# Minibinder substitutions against a DUF6438 domain

A tyrosine on a β-strand, with a second tyrosine, an arginine and a methionine nearby, marked the binding site on the target, a DUF6438 domain-containing protein from unclassified Fulvivirgaceae. All structures and outcomes here were computed, and none was confirmed by experiment.

Target sequence: MRKTNLLIILISILISCRATKEEIDSDVVISMQKTNCLGNCPVYTIDIYESGLVILDGKENIDKLGEFKIKLSKNELKRLIDLFNAHDFFSFEEKYISNMTDLPTTYLYFADDNRRKRVMDYDGAPESLKKLESEVAKLIQIPNWKKVKRGS

Starting binder: QEEQRERLERRMEQFMREAEQRQRQRRQGQQQQQQQGGLPFSREELRDVLQEAARLDPQMRNEAQWMYHNLRRRYRASDRDFLDLDALQ

Predicted starting complex, target first:
Amino acid sequence: MRKTNLLIILISILISCRATKEEIDSDVVISMQKTNCLGNCPVYTIDIYESGLVILDGKENIDKLGEFKIKLSKNELKRLIDLFNAHDFFSFEEKYISNMTDLPTTYLYFADDNRRKRVMDYDGAPESLKKLESEVAKLIQIPNWKKVKRGS
Amino acid sequence: QEEQRERLERRMEQFMREAEQRQRQRRQGQQQQQQQGGLPFSREELRDVLQEAARLDPQMRNEAQWMYHNLRRRYRASDRDFLDLDALQ
């Protein structure tokens, strides 16, 4: 009474292999979102995947409007991840807020194998968090971003 | 108003938990159910949450936009239906 063929399951997996699926199925390890303010603050999201894929989605007050992509080297991705760990990201408060009005909000997200956290930075965050935000924002300035076309 | 805010936060958290759970199941070899596609949530309910949050206050709008971005990111390759919701900006 032998049963079950593992071969059918393996064949189904092989048929689904596509490069586009692989990039999208990679987990996000770092994400940053900036919201508007009373002035003309840049509004955008940056997603950094464990594959090294980076997606920038520019919404307002930024030169790159729409979706752009670039690929980080393994060394550059590792440097960013090491920086988040060196600044003890998981020890930050979940929110830094104040009674100030009309400031932008920065959401910063980081995940490792065991933990994930989003920090909301409106006002009063420590300089170590500001450093992480700045390092992620610097990615906008690197050369060779490519525009992404929506849909198929 | 505080109860409305708390209700919206719970609904948004539920969307995120359900999406994460489905992603984990997909990665652990339950991909055959994934081939049928479909979101683990109602598109109409998602639209209602986005619109209700935007009407409540700017901070809740920002939270809903964070949620929407994360949901869209996870399903981009497999569900073109998000294009209609993108227009709610």

The 89-residue binder laid helix 3 across the target's strands. Each candidate was compared with the template, the best design up to that point.

## 1. Positions 24, 76 and 77

The first candidate combined R to Y at position 24, R to N at position 76 and A to S at position 77. Binder R24, in helix 1, had sat near the like-charged target R116, while the two loop residues had no stable contacts. The result was a large predicted loss. The binder could not be placed reliably, and no single substitution could be blamed.

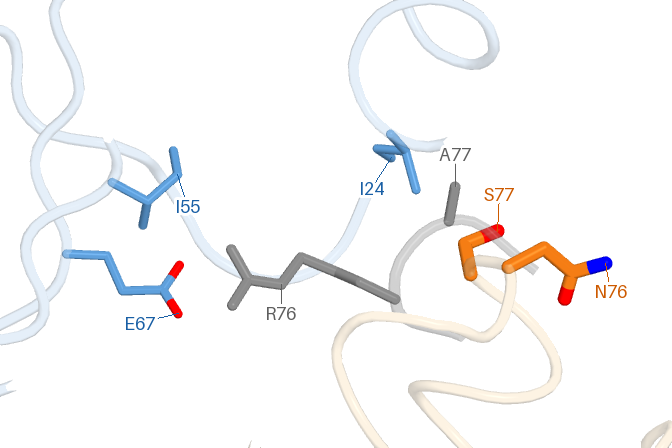
R76N and A77S overlaid on the earlier pose, with old side chains gray, new ones orange and target I24, I55 and E67 blue. These views use one predicted model apiece and draw its polar contacts as dashes; the text follows the consensus of the predictions, so the two can differ.

## 2. Position 59

Q to L at position 59 replaced a helix 3 glutamine that rested against target M120. By the model, this candidate was more likely to bind, and it became the template. The leucine lay against target Y122, and the shifted pose added hydrogen bonds to target T105 and Y107. A nonpolar side chain probably suited this methionine and tyrosine patch better than an amide.

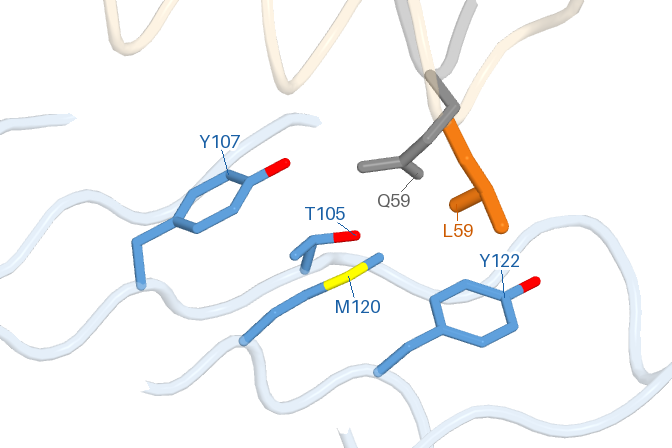
Q59L with target T105, Y107, M120 and Y122.

## 3. Position 58

P to H at position 58 altered a helix 3 residue with no lasting target contact. Predicted binding fell sharply, and no dependable pose emerged. The rigid proline may have helped to shape the start of the helix.

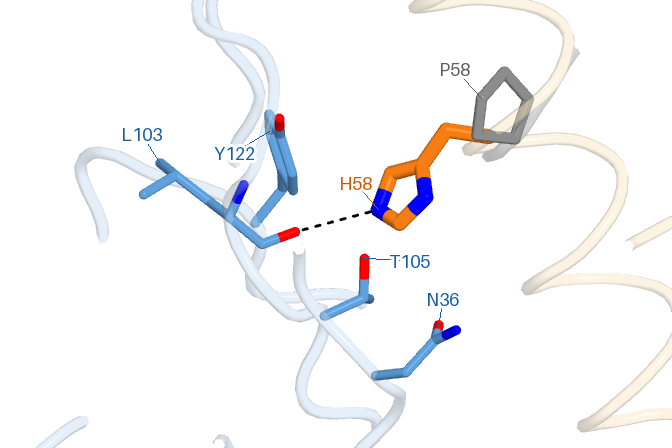
P58H with target N36, L103, T105 and Y122.

## 4. Positions 22 and 65

R to H at position 22, in helix 1, accompanied Q to N at position 65, in helix 3. The arginine had no regular partner, and the glutamine grazed target Q33 and T35. The pair gave a predicted gain and was carried forward. The pose moved, but binder H22 stayed free and N65 only brushed target Q33, leaving the gain unexplained.

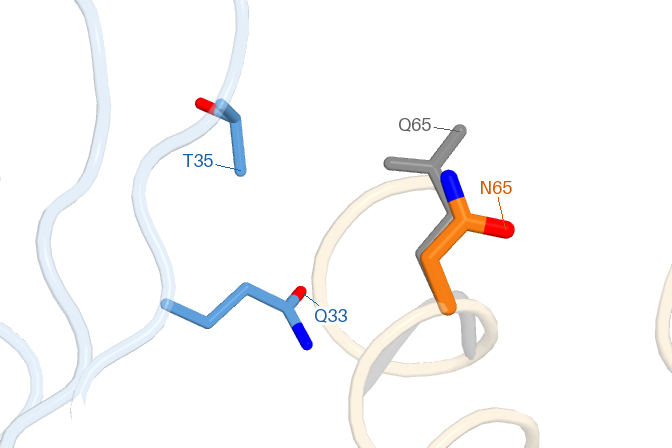
Q65N with target Q33 and T35.

## 5. Position 58

P to H at position 58 was tried on the new template, where the proline still lacked a stable contact. This candidate was far less likely to bind, by the model. Its placement was again uncertain, consistent with a structural role for the proline.

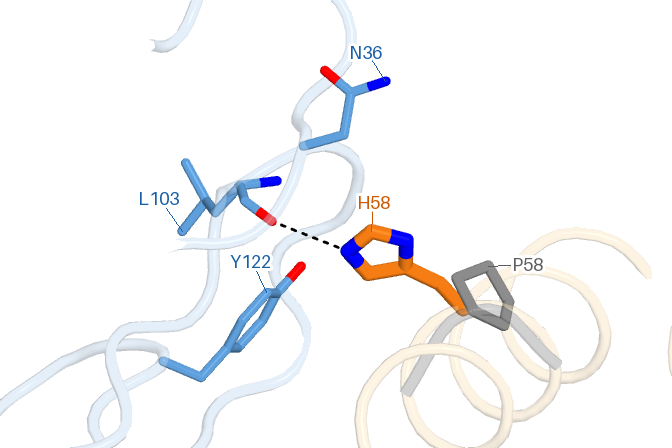
P58H with target N36, L103 and Y122.

## 6. Position 66

W to D at position 66 removed a helix 3 tryptophan nestled against target Q33, Y107, Y109 and R118. A large predicted loss followed, with no credible pose. Although aspartate could in principle pair with the arginine, it was probably too small and polar to replace the broad indole ring.

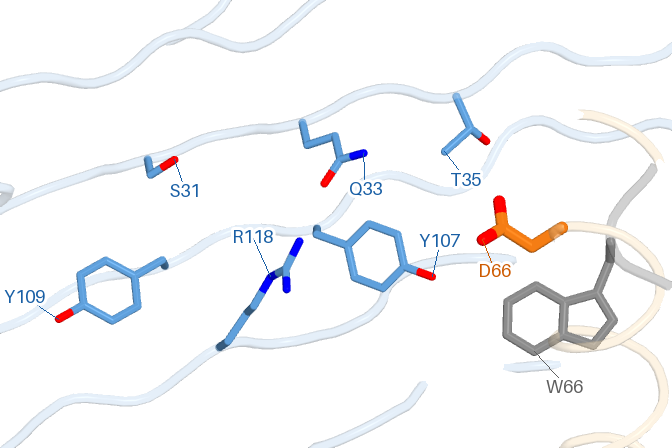
W66D with target S31, Q33, T35, Y107, Y109 and R118.

## 7. Position 73

R to K at position 73 changed a helix 3 residue that lay against target V28 and D47 and formed a salt bridge with the latter. The model made binding much less likely. Lysine kept those contacts in a shifted pose, so they did not explain the drop. The flat guanidinium group of arginine may have fitted in a way that charge alone could not match.

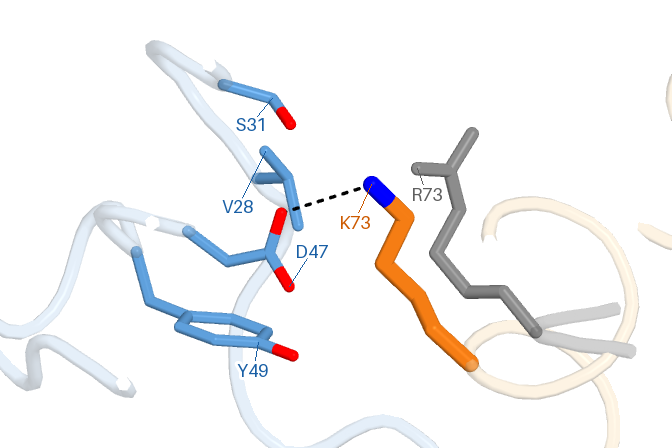
R73K with target V28, S31, D47 and Y49.

## 8. Positions 63 and 69

E to D at position 63 was paired with H to F at position 69, both in helix 3. The glutamate had packed against and hydrogen-bonded to target Y107, with a salt bridge to target R118. The histidine had covered target T45 and D47, hydrogen-bonding to D47. Together they produced a predicted loss. The shorter binder D63 kept the polar bonds but not the packing, while F69, whose ring could not donate a hydrogen bond, merely skimmed target Q33. Either could have been responsible.

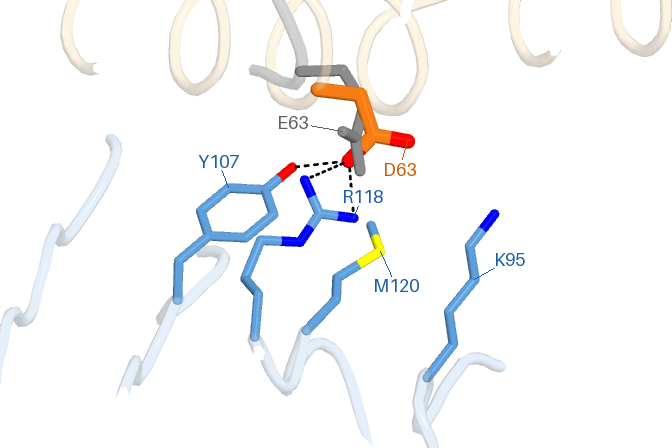
E63D with target K95, Y107, R118 and M120.

## 9. Position 76

R to F at position 76 replaced a loop arginine that had no settled partner. The candidate was less likely to bind, by the model. Phenylalanine found no partner either, and the pose shift separated binder L59 from target M120, which it had come to touch. That distant loss may have mattered.

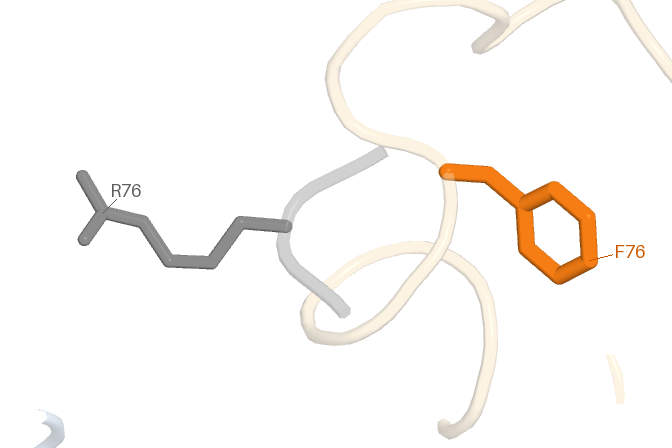
R76F, with the old binder overlaid on the new pose.

## 10. Positions 65, 70 and 79

This candidate combined N to Q at position 65, restoring the original residue, with N to Q at position 70 and D to E at position 79. Only the first had touched the target, lightly, at Q33. A predicted gain made this the template.

Binder E79, in helix 4, formed a salt bridge with target R150, plausibly through its longer reach. Binder Q65 still brushed target Q33, and Q70 grazed target S31. In the new pose, binder R76 met target I55, binder F82 met target R150 and binder Q89 hydrogen-bonded to target K59, although binder R73 lost its salt bridge. No substitution could be credited alone.

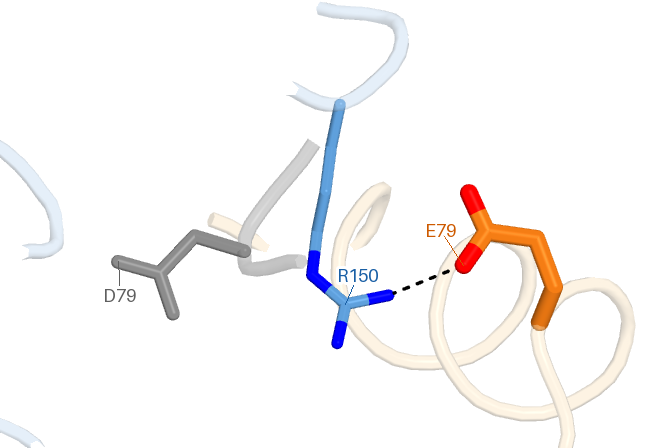
D79E with target R150, the old binder overlaid on the new pose.

## 11. Position 23

Q to N at position 23 shortened a helix 1 residue with no persistent contact. The model predicted a loss. Asparagine just reached target D27, but the pose shifted, pulling binder R73 and R76 off target V28 and I55. The lost packing apparently outweighed new polar bonds, including a restored salt bridge from binder R73.

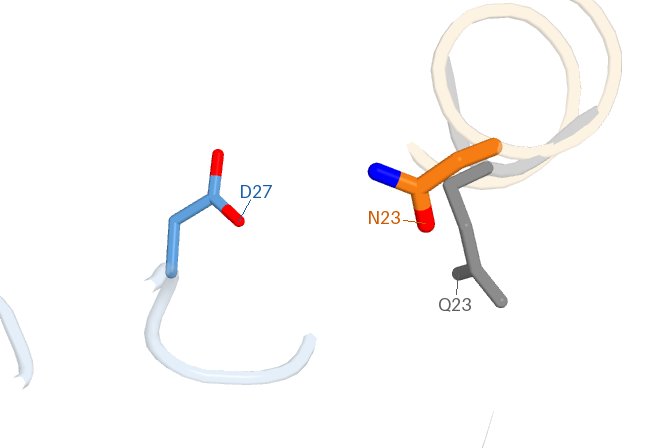
Q23N with target D27, the old binder overlaid on the new pose.

## 12. Position 51

Q to R at position 51 added a charge in helix 2, where the glutamine had not engaged the target. Predicted binding was essentially unchanged, and the template stood. The arginine also stayed out of the interface, which probably explained the tolerance.

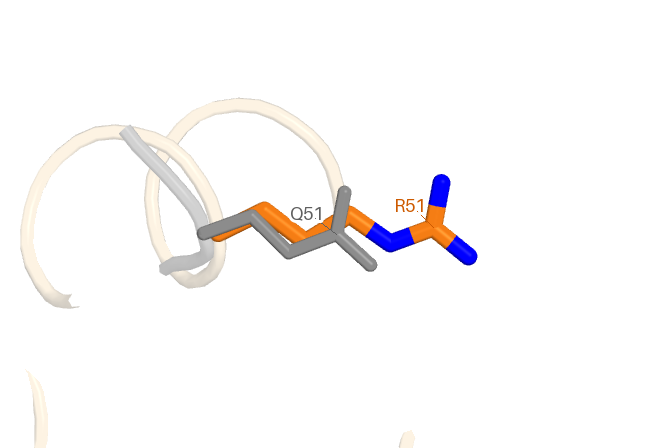
Q51R, with no target residue close enough to draw.

## 13. Positions 73 and 83

R to Y at position 73 came with L to P at position 83. The arginine had rested on target V28 and D47, and the helix 4 leucine had grazed target G151. Binding became less likely, by the model. The tyrosine hydrogen-bonded to target D57 and E67 instead, while binder R72 and R76 lost their respective salt bridges to those residues. It may have displaced better partners, though proline could also have distorted helix 4.

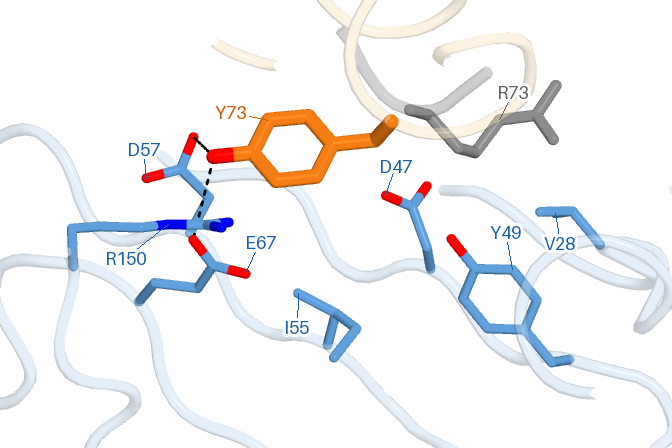
R73Y with target V28, D47, Y49, I55, D57, E67 and R150.

## 14. Positions 23 and 43

Q to N at position 23 was combined with R to A at position 43, in helix 2. Neither original residue had a stable contact. The outcome was a predicted loss. Neither replacement engaged the target, but packing against target V28 and I55 disappeared as in candidate 11, suggesting an indirect effect of the asparagine.

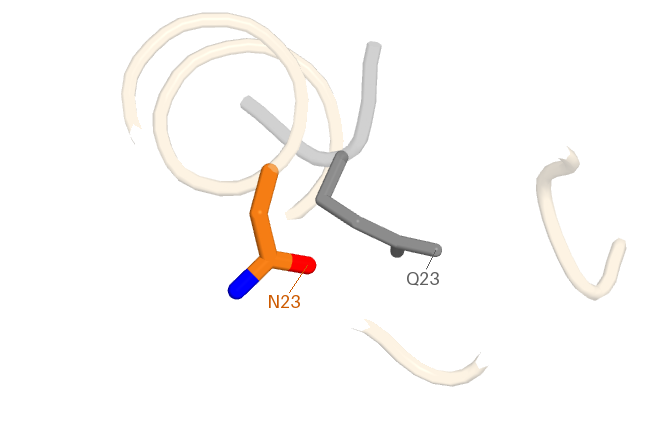
Q23N, with no target residue close enough to draw.

## 15. Positions 27, 61 and 70

The substitutions were R to Q at position 27, R to D at position 61 and Q to F at position 70. Binder R27 had skimmed target D25 and D27, binder R61 had been free, and binder Q70 had grazed target S31. The predicted loss was large. The new glutamine hydrogen-bonded to target D27 and the D25 backbone, and the phenylalanine lay against target Y109. However, binder R72 lost its salt bridges to target D57 and E67 as the pose moved, which may have cost more.

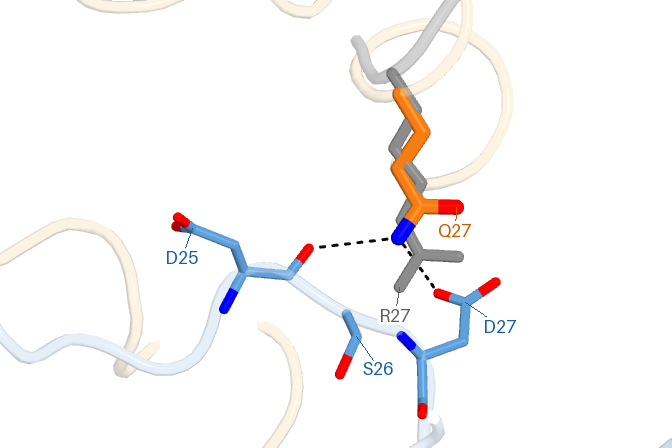
R27Q with target D25, S26 and D27, the old binder overlaid on the new pose.

## 16. Positions 69, 72 and 76

H to Y at position 69 joined R to N at position 72 and R to D at position 76. The histidine had engaged target T45 and D47, binder R72 had paired with target D57 and E67, and binder R76 had contacted target I55, E67 and R150. By the model, the candidate was far less likely to bind. The tyrosine retained only target T45, and the other replacements made no stable contact. Removing positive charge from an acidic patch was a likely contributor.

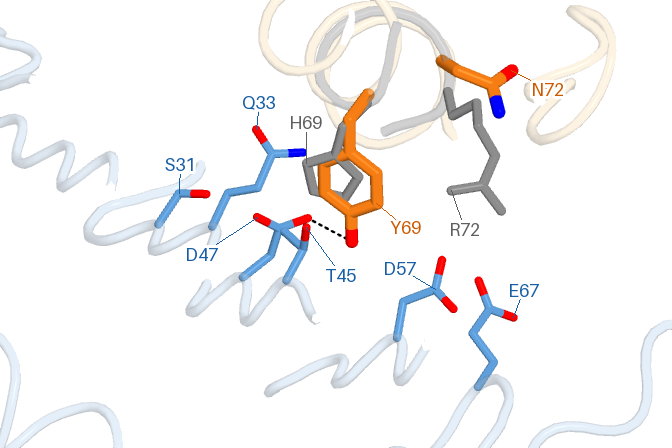
H69Y and R72N with target S31, Q33, T45, D47, D57 and E67.

## What the predictions favored

Candidate 10 was the best overall, with a confidently modelled interface and a large predicted gain over the start. It carried R to H at position 22, Q to L at position 59, N to Q at position 70 and D to E at position 79.

Final binder: QEEQRERLERRMEQFMREAEQHQRQRRQGQQQQQQQGGLPFSREELRDVLQEAARLDPLMRNEAQWMYHQLRRRYRASERDFLDLDALQ

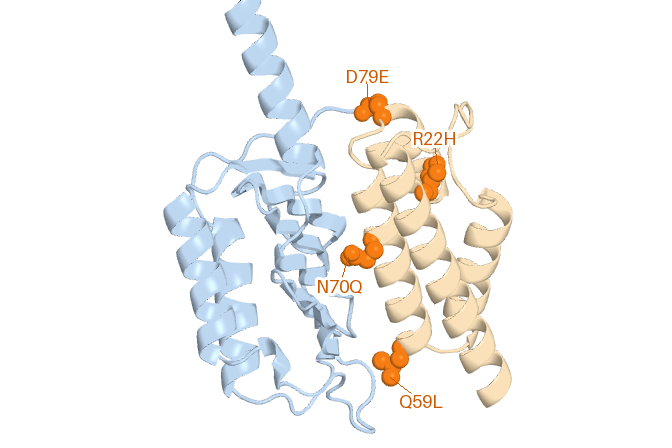
The final complex, with the target pale blue, the binder pale orange and the substituted side chains as orange spheres.

Helix 3 carried most of the interface. The predictions favored leucine at position 59 against target M120 and Y122, and tryptophan at 66 against target Y107, Y109 and R118. The best design also kept polar side chains matched to their partners: asparagine at 62 for target T35 and T105, glutamate at 63 for target Y107 and R118, and histidine at 69 for target D47. Arginines at 72, 73 and 76 faced the acidic target D47, D57 and E67, while binder E79 and F82 engaged target R150.

The predictions disfavored aspartate at 66, lysine at 73, phenylalanine at 76, histidine at 58 and asparagine at 23, even though the last two positions had no stable contact. New contacts generally did not help when they came at the expense of those made by the arginines.